User: The target is a SWIM-type domain-containing protein from Pentapetalae, and the binder is a nanobody.

Target sequence: MSATSLVAETVWKSVESTRSVTQHQLSILHFLYGKNFERATKIVDQRGVKRISADPSGRYIFQVVGESRTKEDYYCFAENYCACYSFFYDIVNRREQLCCKHQLAARLAASLEACVEVKVTDEQLAQLLSKL

Starting nanobody: QVQLQESGGGLVQPGSSLRLSCAASGFFFSGFGMHWVRQAPGKGPEWVSSISARGDTTNYATSVKGRFSISRDNPSKTLYLQMNSLRPEDSAVYYCARGLTARSGSSLSDIDYRGQGTQVTVSS

Computed backbone of the complex, before any changes:
Amino acid sequence: MSATSLVAETVWKSVESTRSVTQHQLSILHFLYGKNFERATKIVDQRGVKRISADPSGRYIFQVVGESRTKEDYYCFAENYCACYSFFYDIVNRREQLCCKHQLAARLAASLEACVEVKVTDEQLAQLLSKL
Amino acid sequence: QVQLQESGGGLVQPGSSLRLSCAASGFFFSGFGMHWVRQAPGKGPEWVSSISARGDTTNYATSVKGRFSISRDNPSKTLYLQMNSLRPEDSAVYYCARGLTARSGSSLSDIDYRGQGTQVTVSS
């Protein structure tokens, strides 16, 4: 585990436990993740992170708005996976350690309780997941 | 560059209403609680109201509670103060201010940056 990953996780754990972020913590995360973190904060400001929670199981997925011309939505399963082109190409295929902006946006919004909360049935969630 | 730009002030009669706006830019707006502070000529600043980053918790100074309503719109990065039943003692420059954290807070010590202000004058 790299020193960079340890620092990032320490900051995330603090943000998550307090459900708040300071300007100092934002500066650290911006330093570590670069432009992807900046883009993630803009997504959160625009209320672009939905948490889709299924009843009665309590399972959930994040739906994150895309910034491209198509405005395609992207789906994240917690902090460690995103079904986006950049996650697959840059993170998985090229084995880069960068988080994509969608993963960062989802984690940030969840940490700050800034998600748009959407309730669905377990059947609706299963249908959504079958298309991924 | 952090910027907070207030607008909506003016000269009004007692009992009137005004709505102040504050356009924010240059920072992660959804990450911070926001405040209104006012300062009358020759007096120290007075904390007026605050709202949490999510907009779900609000606080008011006792002098304005029940008359003023704070709100925010995070997509447009805008903070608002609806001021009803204005009194001559509400006359001041009103400042939009950023909080230190996501929490609403309730004092001047919870603030790390403020705008240039907008003048509100309540006079018959």

What does the binding site look like?

Reply: The target offers helical residues, including Q23, L26, T41, V44, D45, Q46, L108 and L112, and loop residues at R19 to T22, R47, E113 and A114. Numbering is sequential along each chain, not an antibody scheme. All structures and effects here come from comparing predicted complexes, not from measurement.

In the nanobody's CDR1, F28 sits among target L26, T41, V44, D45, L108 and L112, F29 and S30 hydrogen-bond to target D45, and F32 lies against target T22, Q23 and L26. R54 in CDR2 forms a salt bridge with target E113, and A102 in CDR3 rests on target S20. From the framework, P75 meets target Q46 and R47, and K77 pairs with target D45.

User: With that design as the reference, what does L100→R do?

Reply: L100→R is predicted to bind better, and this design becomes the reference. The CDR3 leucine only grazes target V21 and T22, the arginine makes no lasting contact, and binder F32 loses touch with target T22. The contacts do not explain the gain.

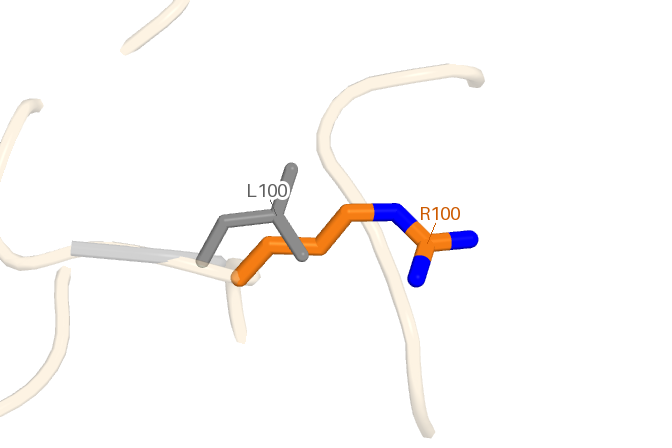
Binder mutation L100→R, with the old side chain gray and the new one orange; target residues, blue in other close-ups, are too distant to appear. Here and below, any dashes link polar atoms that lie close in one sampled model; the description keeps to bonds found in a majority of the models.

User: What about F28→L in CDR1?

Reply: F28→L is predicted to bind far worse, so the reference stays. Phenylalanine lies in a largely hydrophobic patch around target L26, V44, L108 and L112, and with leucine the nanobody cannot be placed reliably. The smaller side chain may cover too little of that surface.

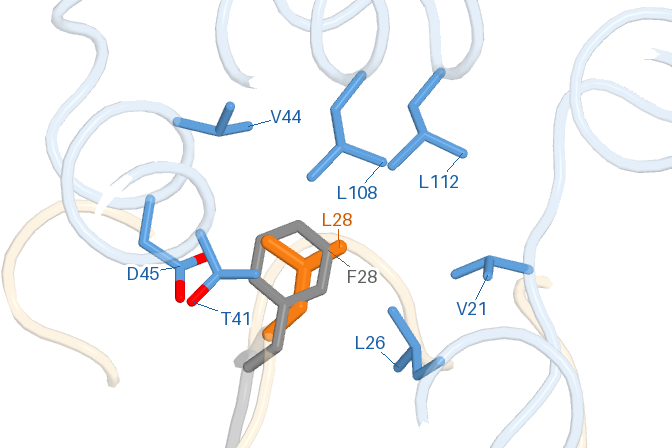
Binder mutation F28→L among target L26, T41, V44, D45, L108 and L112.

User: How does T101→D fare?

Reply: T101→D is expected to enhance affinity, and it joins R100 in the reference. The CDR3 threonine has no persistent target contact, whereas aspartate brushes target S20, V21 and T22. Next door, binder A102 gains a backbone hydrogen bond to target S20, which suggests that aspartate helps by positioning the loop.

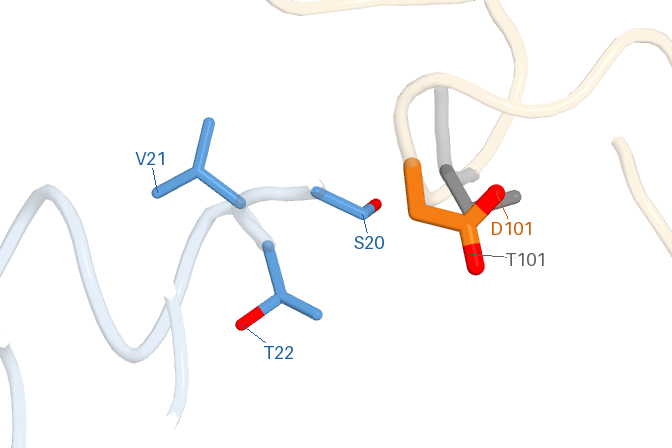
Binder mutation T101→D beside target S20, V21 and T22.

User: And F28→R?

Reply: The calculation strongly disfavors F28→R, and it is dropped. Where phenylalanine nestles against the target's helices, arginine yields no dependable arrangement of the complex. Burying a charge among leucines and valine is probably costly, even with target D45 nearby.

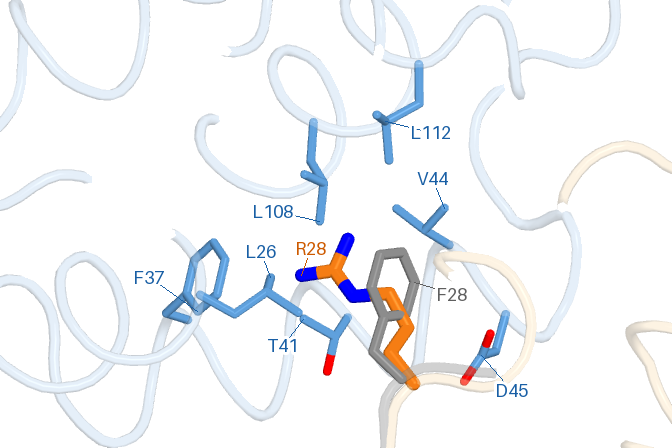
Binder mutation F28→R, overlaid on the reference pose, with target L26, F37, T41, V44, D45, L108 and L112.

User: What happens with D101→M?

Reply: D101→M is predicted to bind much more weakly, so aspartate stays. Of the light contacts with target S20, V21 and T22, methionine retains only V21. Binder P75 gains a contact with target Q46, but the backbone hydrogen bond from binder A102 to target S20 disappears. That bond comes and goes with aspartate, supporting the idea that D101 works through its neighbor.

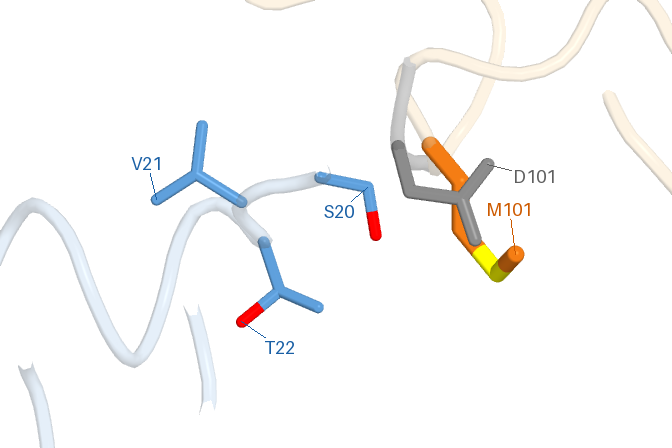
Binder mutation D101→M beside target S20, V21 and T22.

User: What about that neighbor, with A102→S?

Reply: A102→S is predicted to be beneficial, and the reference now carries R100, D101 and S102. Serine keeps alanine's contact and backbone hydrogen bond with target S20, and adds hydrogen bonds to the backbone of target V21 through both its own backbone and its hydroxyl. Binder F32 also regains target T22. A small polar side chain seems well suited to a loop whose backbone groups are available for pairing.

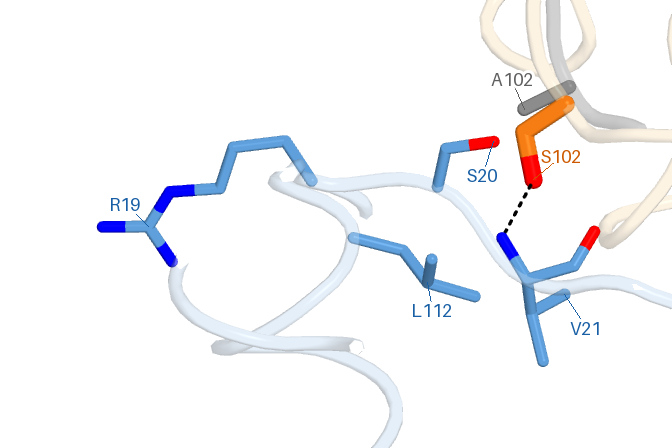
Binder mutation A102→S with target R19, S20, V21 and L112.

User: What does R103→T do?

Reply: R103→T is predicted to be neutral, and the reference keeps arginine. This CDR3 arginine rests against target S20, while the shorter threonine only skims it. Loosening that contact apparently costs little.

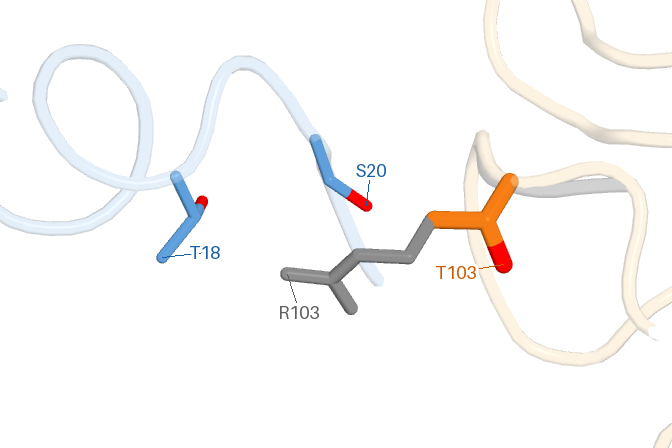
Binder mutation R103→T near target T18 and S20.

User: And R54→M in CDR2?

Reply: R54→M is expected to leave affinity about unchanged, and it is not adopted. Arginine lies against target E113, forms a salt bridge with it and hydrogen-bonds to the backbone of target L112. Methionine exchanges all this for contact with target A114. Salt bridges compete with hydration and often bring little net benefit, which may be why a nonpolar contact can substitute.

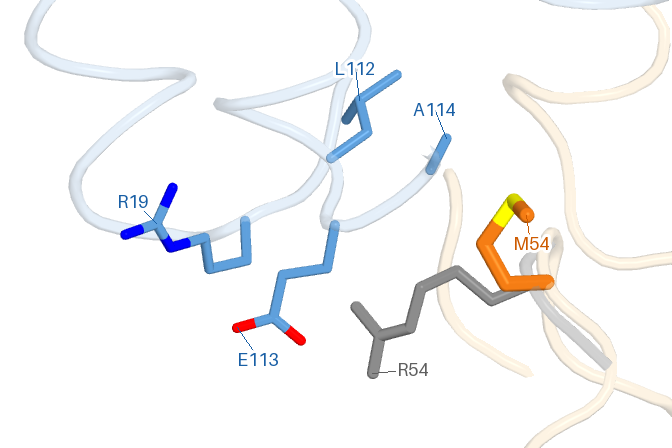
Binder mutation R54→M with target R19, L112, E113 and A114.

User: How does S102→P compare with the reference?

Reply: S102→P is predicted to be strongly deleterious, so serine remains. Proline touches target S20 and V21 but makes none of serine's hydrogen bonds to them. Binder S30 also loses its close fit against target D45, as does binder F32 against target T22. Proline has neither a backbone NH nor a hydroxyl, which probably explains much of the loss, and its ring may also distort the loop.

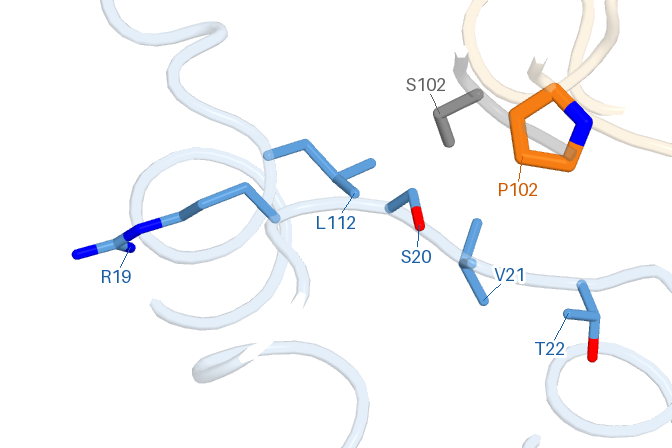
Binder mutation S102→P with target R19, S20, V21, T22 and L112.

User: What about R103→I?

Reply: R103→I is expected to reduce affinity and is set aside. Isoleucine contacts target S20 as arginine does, while target T22 gains binder D101 as a close partner and loses binder F32. Since threonine is tolerated, neither losing the charge nor branching near the backbone is a sufficient explanation. The contacts leave the cause unclear.

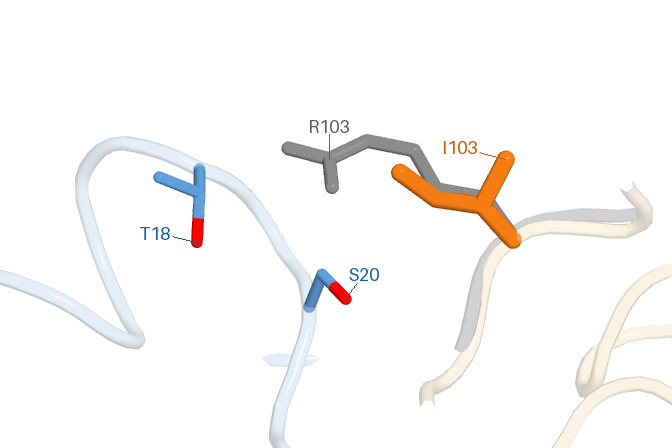
Binder mutation R103→I near target T18 and S20.

User: What is the effect of F28→I?

Reply: With F28→I, the design is predicted to bind far more weakly, and the reference is unchanged. Phenylalanine's contacts with the helices give way to a complex too uncertain to interpret. Isoleucine is also hydrophobic, so the patch seems to need a particular size and shape as well.

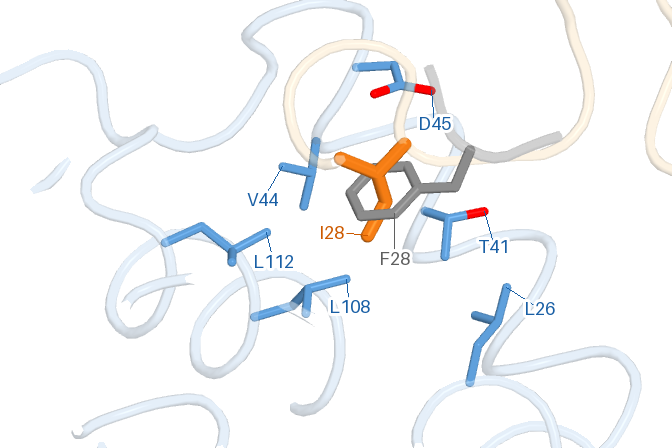
Binder mutation F28→I among target L26, T41, V44, D45, L108 and L112.

User: And F28→W?

Reply: F28→W is strongly disfavored by the calculation, so phenylalanine stays. Tryptophan reaches the same target residues and adds a hydrogen bond to D45. However, binder S30 loses its backbone hydrogen bond and close fit with target D45, and binder P75 loses its backbone hydrogen bond to target Q46. The larger ring plausibly pushes neighboring parts of the nanobody out of position, so a bond gained locally can cost more elsewhere.

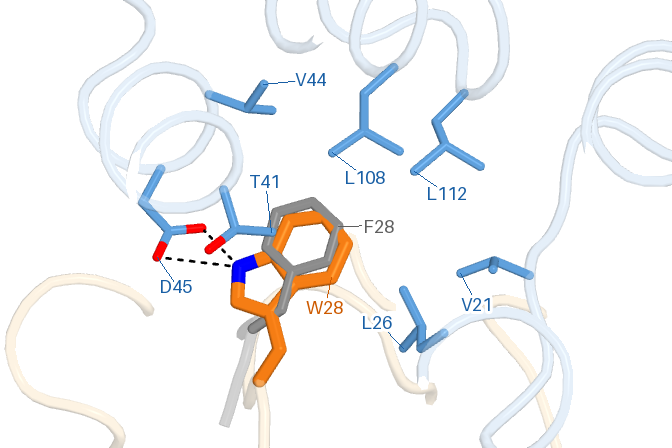
Binder mutation F28→W among target V21, L26, T41, V44, D45, L108 and L112.

User: How does F28→Y fare?

Reply: F28→Y is expected to reduce affinity sharply and is not kept. Tyrosine adds only a hydroxyl to the ring, yet no trustworthy binding geometry emerges. Phenylalanine's surroundings, including target L26, L108 and L112, may offer that hydroxyl neither room nor a partner.

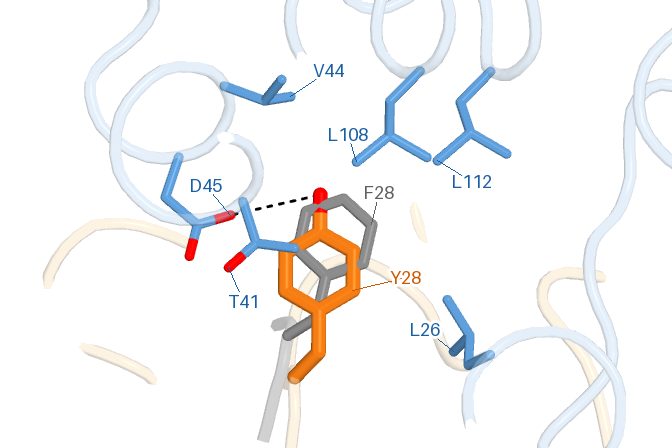
Binder mutation F28→Y among target L26, T41, V44, D45, L108 and L112.

User: What does S30→K do in CDR1?

Reply: S30→K is predicted to bind far worse, and the reference retains serine. Serine sits against target D45 and hydrogen-bonds to it through both backbone and side chain, whereas the lysine design has no reliable placement. Although lysine complements the charge of D45, it is probably too long to reproduce that close fit.

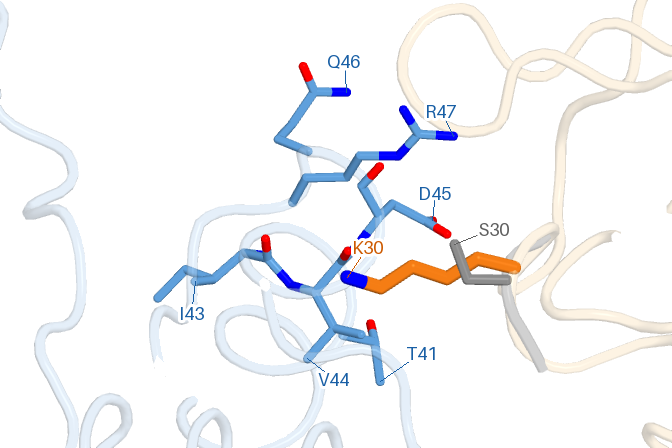
Binder mutation S30→K, overlaid on the reference pose, with target T41, I43, V44, D45, Q46 and R47.

User: What does F28→L do in the current reference?

Reply: Here F28→L is predicted to bind worse, and it is not carried forward. This time the complex can be interpreted, perhaps because the altered CDR3 helps hold it. Leucine keeps phenylalanine's contacts with target L26, T41, V44 and D45 but misses L108 and L112, suggesting that it is too short to span the patch.

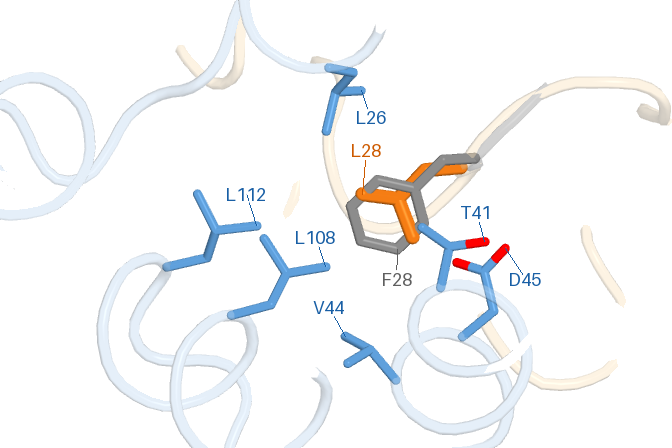
Binder mutation F28→L with target L26, T41, V44, D45, L108 and L112.

User: Which design is best overall?

Reply: The design with L100→R/T101→D/A102→S is predicted to bind far more tightly than the start, and its interface is modelled with confidence.

Its sequence is: QVQLQESGGGLVQPGSSLRLSCAASGFFFSGFGMHWVRQAPGKGPEWVSSISARGDTTNYATSVKGRFSISRDNPSKTLYLQMNSLRPEDSAVYYCARGRDSRSGSSLSDIDYRGQGTQVTVSS

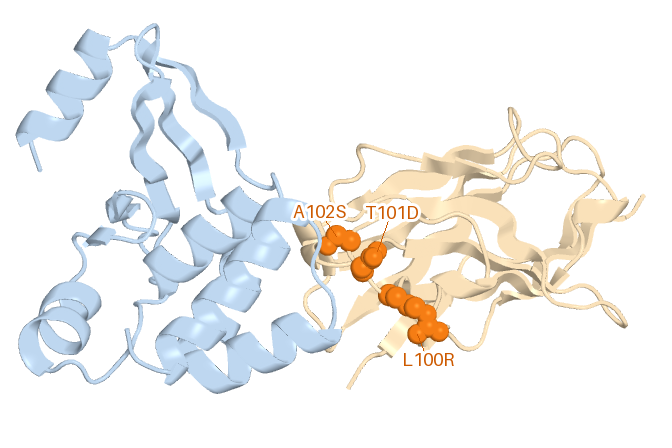
The whole final complex, with the target pale blue, the binder pale orange and the side chains changed by L100→R/T101→D/A102→S as orange spheres.

User: What does this target want from a binder?

Reply: The predictions favor phenylalanine at binder position 28, spanning the hydrophobic patch from target L26 and V44 to L108 and L112, and a small hydrogen-bonding serine at 30 against target D45. In CDR3 they favor serine at 102 to pair with target S20 and V21, aspartate at 101, apparently to support that pairing, and arginine over leucine at 100, for reasons the contacts do not reveal.

Binder F32, P75 and K77, along with R98, which hydrogen-bonds to target Q23, also line the final interface, though no mutation tests them. There is some freedom at binder positions 54 and 103, where methionine and threonine, respectively, are predicted to be neutral.

The predictions disfavor aliphatic, charged, larger or hydroxyl-bearing replacements for binder F28, as well as lysine at 30, methionine at 101, proline at 102 and isoleucine at 103. Overall, they favor a closely fitting aromatic ring flanked by small polar residues that can form hydrogen bonds at short reach.